# Mutations in a nanobody against an N-acetyltransferase domain-containing protein

Target, an N-acetyltransferase domain-containing protein: MVRLERLRPDHADALLAFERENRAYFARTVPDRGDTFFTPDGFAARLRSLLTEQGLGVCHFHVLIDDEDRLIGRVNLMDVEDGSAELGYRVGESAAGKGVATAAVGAMCELAARAYGLSALTAITTLDNLASRTVLERNAFTPTGELTVDSRPGIAYRRAL

Starting nanobody, numbered sequentially along the chain: EVQLVESGGGLVQAGGSLRLSCAASGFPVHNHPMGWYRQAPGKQRVVVASISRDGLTLYANSVKGRFTISRDNAKNTVYLQMNSLKPEDTAVYYCARAGKAYSPEAKSWGQGTQVTVSS

All structures were predicted, and every binding outcome was inferred from them rather than measured.

1. R53Y+K100F changed two loops of the starting nanobody, the initial baseline. In CDR2, R53 had formed salt bridges with target E53 and D79; in CDR3, K100 had rested against target S84 and A85. The variant scored far below the baseline. It could not be placed reliably on the target, and the effects of removing the two positive charges could not be separated.

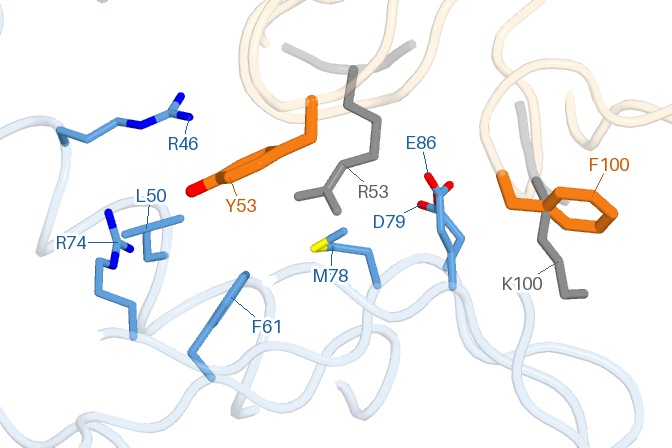
R53Y+K100F near target R46, M78, D79 and E86, with old side chains in gray, new ones in orange and target residues in blue. The close-ups each come from a single predicted structure, whose polar contacts are dashed; the text goes by what most predictions agree on, which may be fewer bonds.

2. A101D put a carboxylate in CDR3, where alanine had grazed target D79, E86 and I124. By the model, this variant was much less likely to bind. No dependable complex emerged, plausibly because the two target acids repelled the aspartate.

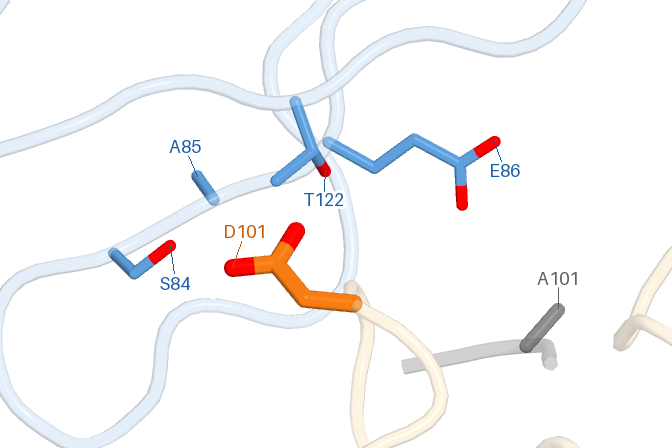
A101D laid onto the baseline pose, near target S84, A85, E86 and T122.

3. R53H replaced only the CDR2 arginine that paired with target E53 and D79. The mutation was predicted to impair binding severely, leaving the nanobody's position uncertain. Histidine, shorter and mostly neutral, probably could not supply the attraction to these acids on which this baseline relied.

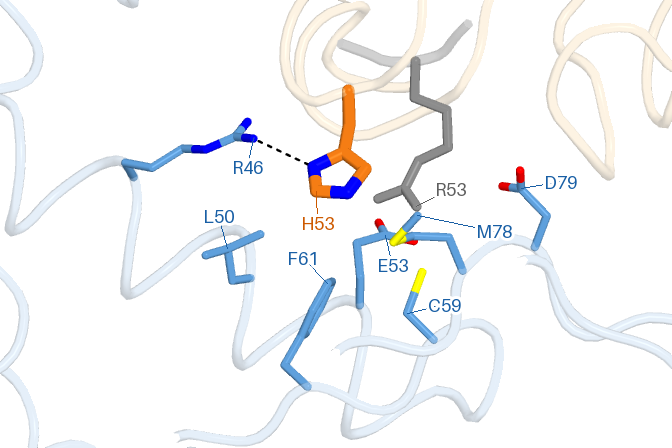
R53H among target E53, C59, F61, M78 and D79.

4. A98E altered a CDR3 residue with no consistent target contact. The modelled interface deteriorated sharply, and no arrangement was convincing. The contacts offered no explanation, though glutamate may have disturbed the loop or added unfavorable charge near an acidic surface.

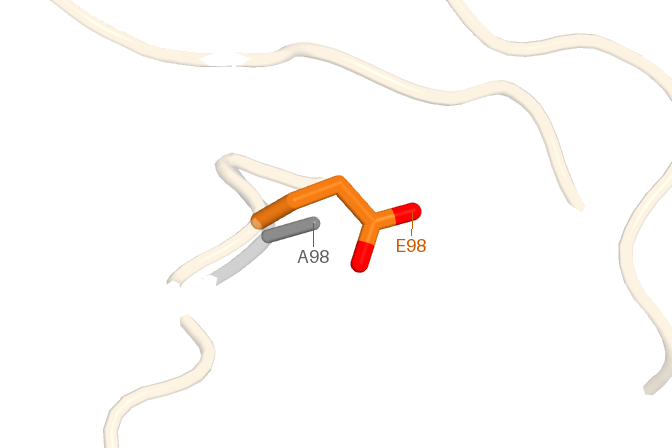
A98E laid onto the baseline pose, with no target residue close enough to draw.

5. N31R+G99L replaced a CDR1 asparagine that had no regular partner and a CDR3 glycine that brushed target D79 and E81. The pair was predicted to improve binding and became the baseline. R31 formed a salt bridge with target E53 and a hydrogen bond to S49, while L99 lay against target E81. Nanobody K100 also gained hydrogen bonds to target S84 and the D79 backbone. Either charge pairing or a less flexible loop could have contributed.

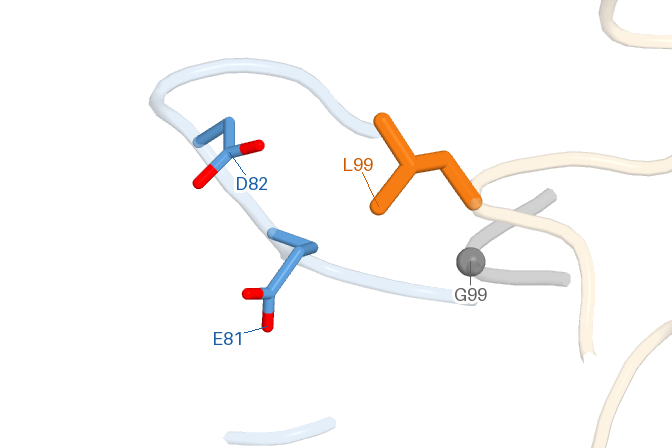
G99L beside target E81 and D82.

6. R53I+L58F changed two CDR2 residues. R53 had engaged target E53, D79 and M78, and L58 had nestled against target I124, L147 and V149. The variant scored far below the baseline and had no trustworthy placement. Lost polar contacts, crowding by phenylalanine, or both may have been responsible.

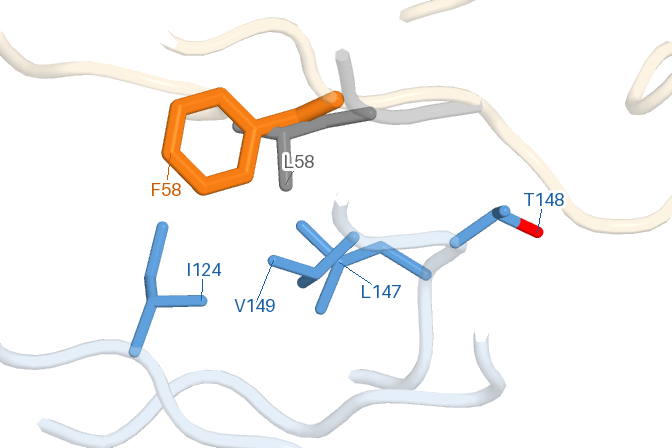
L58F against target I124, L147, T148 and V149.

7. T57H exchanged a CDR2 threonine that had hydrogen-bonded to target D150 through both backbone and side chain. The modelled interface improved, and H57 was carried forward. Histidine made the same kinds of bonds, so the contacts did not explain the gain.

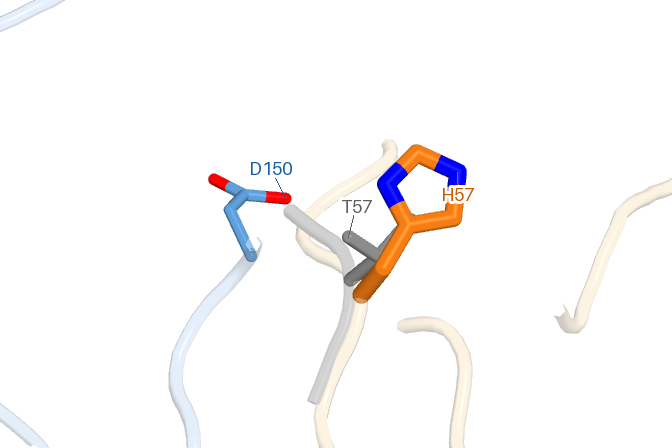
T57H beside target D150.

8. L99Y enlarged the CDR3 residue lying against target E81. By the model, the variant was less likely to bind than the baseline. Y99 still touched E81, but nanobody K107 stopped packing against that glutamate, suggesting that the ring had disturbed the local fit.

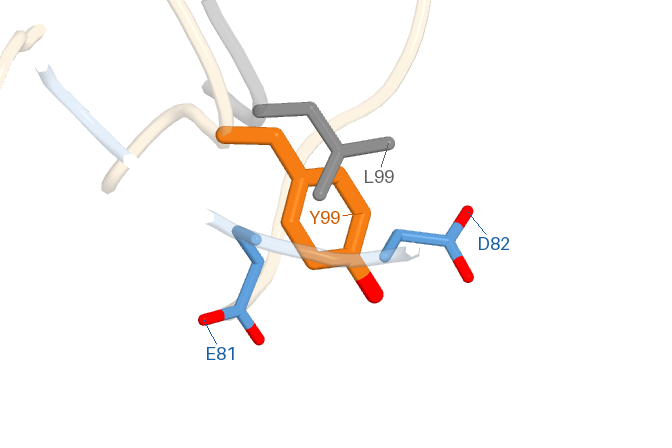
L99Y near target E81 and D82.

9. Y102K replaced the CDR3 tyrosine that leaned on target L147. A large loss of binding was predicted. Lysine still reached L147, but nanobody K100 lost its hydrogen bond to target S84. The ring probably covered the leucine and supported the loop better than a flexible, charged chain did.

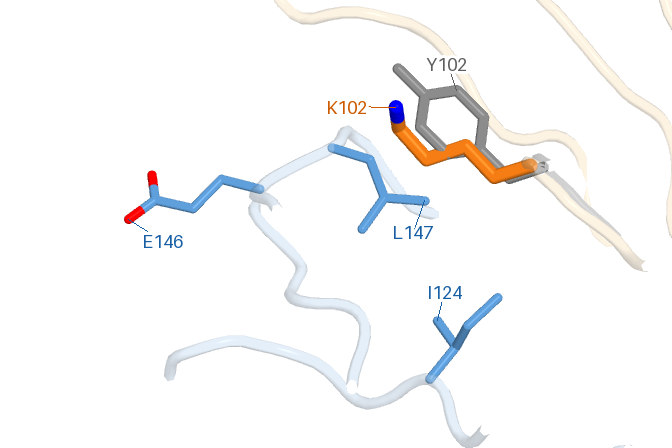
Y102K near target I124, E146 and L147.

10. R53Y+L99V changed the CDR2 arginine paired with target E53 and D79 and the CDR3 leucine resting on target E81. The variant scored about level with the baseline and was not adopted. Y53 hydrogen-bonded to target E53 and packed against it, C59, F61 and M78, whereas V99 only skimmed target D79, E81 and D82. Aromatic packing may have offset the lost salt bridges. Unlike variant 1, this nanobody had R31 and retained K100, either of which might have made tyrosine tolerable.

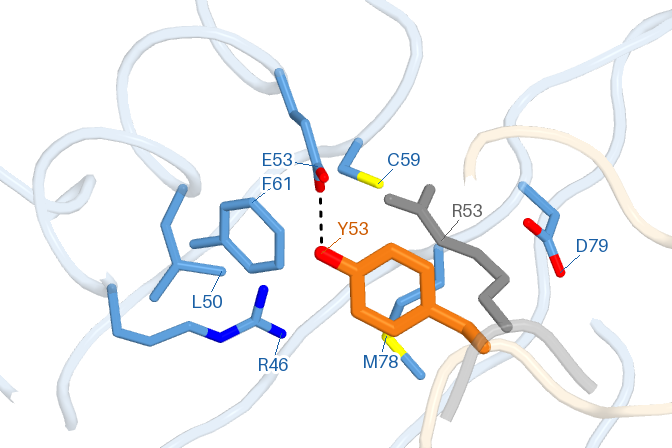
R53Y among target E53, C59, F61, M78 and D79.

11. K100N shortened a CDR3 lysine that had lain along target D79, S84 and A85, hydrogen-bonding to the S84 side chain and the backbones of D79, E81 and S84. The modelled interface deteriorated. Asparagine kept only the bonds to the D79 backbone and S84 side chain, probably because it lacked lysine's reach.

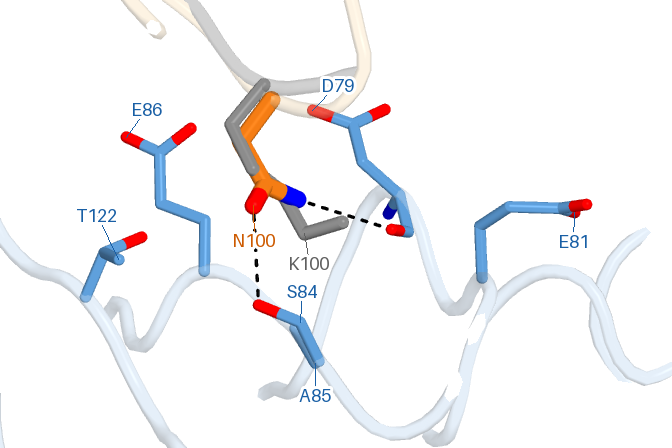
K100N near target D79, E81, S84 and A85.

12. K107A truncated a CDR3 lysine that had packed against target E81 and formed a salt bridge with it. By the model, the variant was more likely to bind, and it became the baseline. Alanine hardly reached E81, but nanobody R97 now paired with that glutamate. Removing the lysine apparently made way for a better-placed partner.

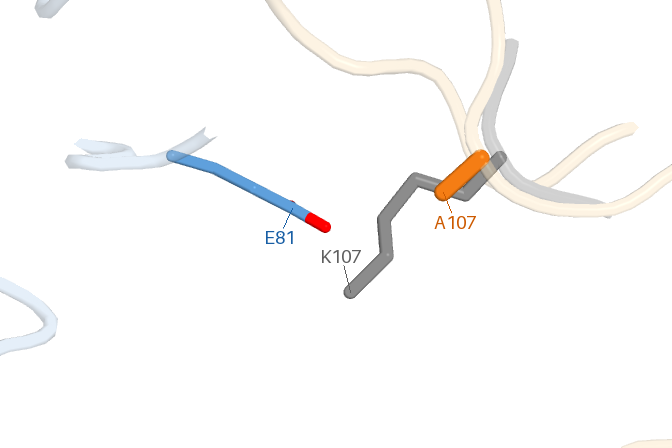
K107A beside target E81.

13. H57W+L58W introduced adjacent tryptophans into CDR2, where H57 had bonded to target D150 and L58 had contacted target L147 and V149. The pair was predicted to impair binding greatly, and no credible complex resulted. The bulky rings may have kept CDR2 from lying along the target strand, although neither was tested alone.

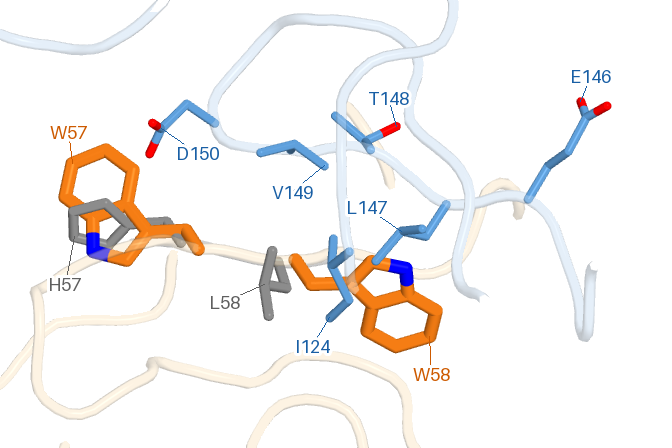
H57W+L58W laid onto the baseline pose, near target I124, L147, V149 and D150.

14. Y59L+K100H altered CDR2 and CDR3. Y59 had packed against target T148 and paired with its backbone, while K100 had held its hydrogen bonds to target D79, E81 and S84. The variant scored below the baseline. L59 kept the backbone bond but lost the packing. H100 touched target D79, S84, A85 and T122 and bonded to the S84 side chain, but made no bonds to the target backbone. Either loss could have mattered.

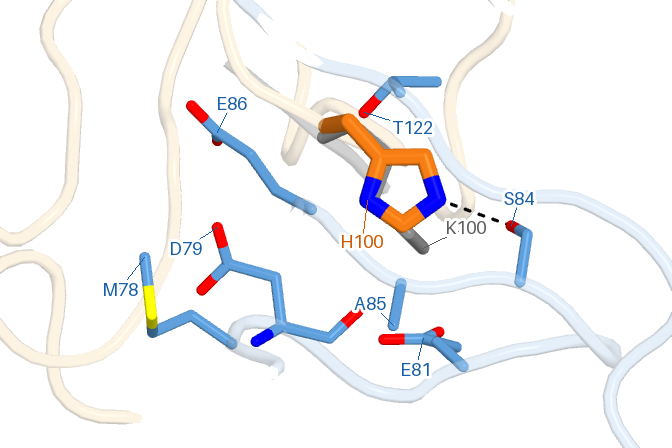
K100H among target D79, E81, S84, A85 and T122.

15. R31K preserved the charge of the CDR1 residue that formed a salt bridge with target E53. Predicted binding was essentially unchanged, and R31 stayed. Lysine made only glancing contact with E53, suggesting that a close salt bridge from this position was dispensable.

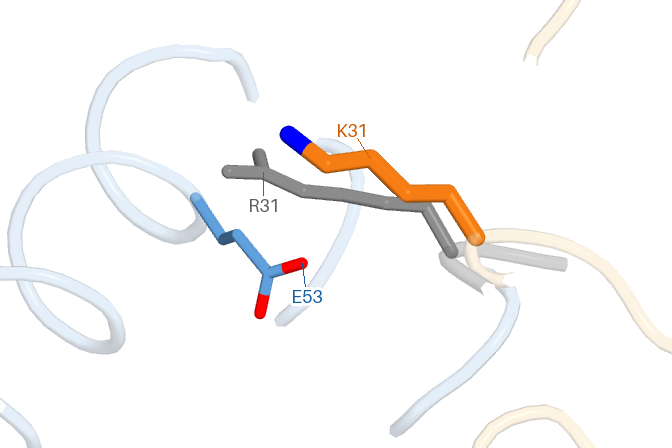
R31K beside target E53.

16. H57N replaced the CDR2 histidine bonded to target D150. The modelled interface held steady, and the baseline kept H57. Asparagine lost the side-chain hydrogen bond but preserved those made by its backbone, which were probably the more important ones.

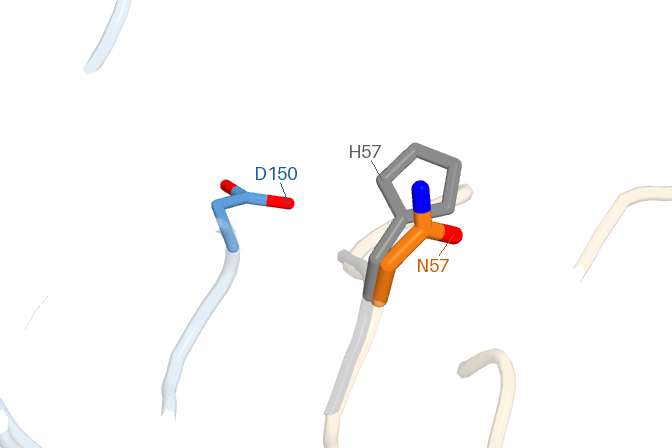
H57N beside target D150.

17. P33K put lysine in CDR1, where proline had rested on target D79. The mutation was predicted to impair binding. K33 gained a salt bridge with target E86 and a backbone hydrogen bond to D79, and nanobody R31 and H32 gained packing. However, L58, Y59 and L99 lost their packing against target L147, T148 and E81, respectively, and nanobody R53 approached the similarly charged target R46. The local gains seemed to come with a costly shift of the whole nanobody.

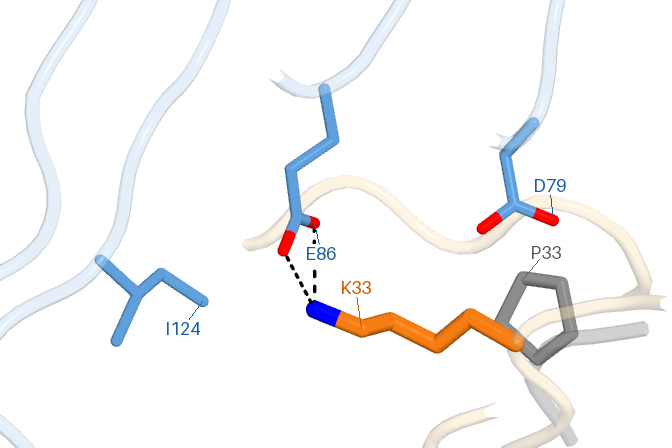
P33K near target D79, E86 and I124.

18. H57K+L58V changed the CDR2 histidine bonded to target D150 and the leucine spanning target L147 and V149. By the model, the variant was far less likely to bind. K57 kept only its backbone bonds, and V58 no longer reached V149. Framework N61 also lost its bond to the target T148 backbone, and nanobody L99 its contact with target D82. Since H57N had tolerated losing the side-chain bond, the shorter valine was a plausible cause, but an effect of lysine could not be excluded.

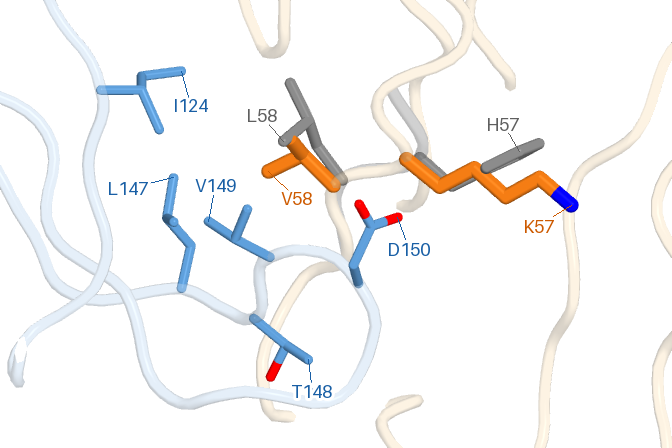
H57K+L58V near target I124, L147, T148, V149 and D150.

The best design was variant 12, which carried N31R+T57H+G99L+K107A. It scored far above the starting nanobody, and its interface was predicted with confidence.

Final sequence: EVQLVESGGGLVQAGGSLRLSCAASGFPVHRHPMGWYRQAPGKQRVVVASISRDGLHLYANSVKGRFTISRDNAKNTVYLQMNSLKPEDTAVYYCARALKAYSPEAASWGQGTQVTVSS

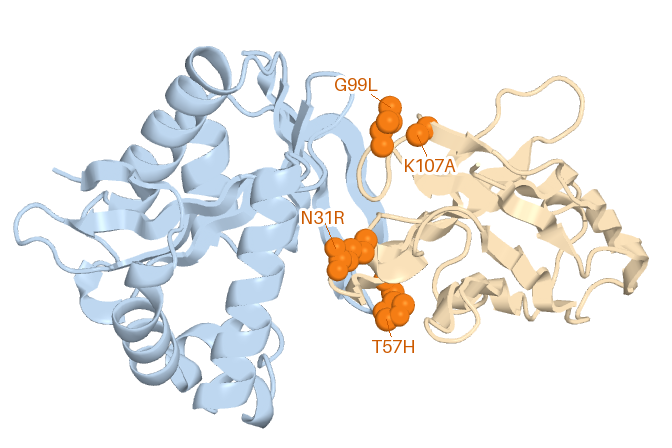
The final complex, with the target in pale blue, the nanobody in pale orange and the side chains of N31R+T57H+G99L+K107A as orange spheres.

Against this target, the predictions favored a binder that gripped two regions. Along target L147 to D150, nanobody positions 57 and 59 supplied backbone hydrogen bonds, supported by framework N61 and K64. The preferred side chains were histidine or asparagine at 57, leucine at 58 to span the hydrophobic patch, and tyrosine at 59 and 102.

Across the acidic surface formed by target E53, D79, E81 and D82, the predictions favored well-placed positive charge on the nanobody: arginine or lysine at 31, lysine at 100 to reach the target backbone, and R97 paired with target E81, with alanine at 107. Arginine suited position 53, although tyrosine was tolerated in one combination. Proline at 33 and leucine at 99 completed the packing.

The predictions argued against acidic residues at nanobody positions 98 and 101, histidine at 53, tyrosine at 99, asparagine at 100, and combinations that resized L58. They also disfavored lysine at 33 or 102: even on this acidic site, positive charge was useful only where it preserved the surrounding fit.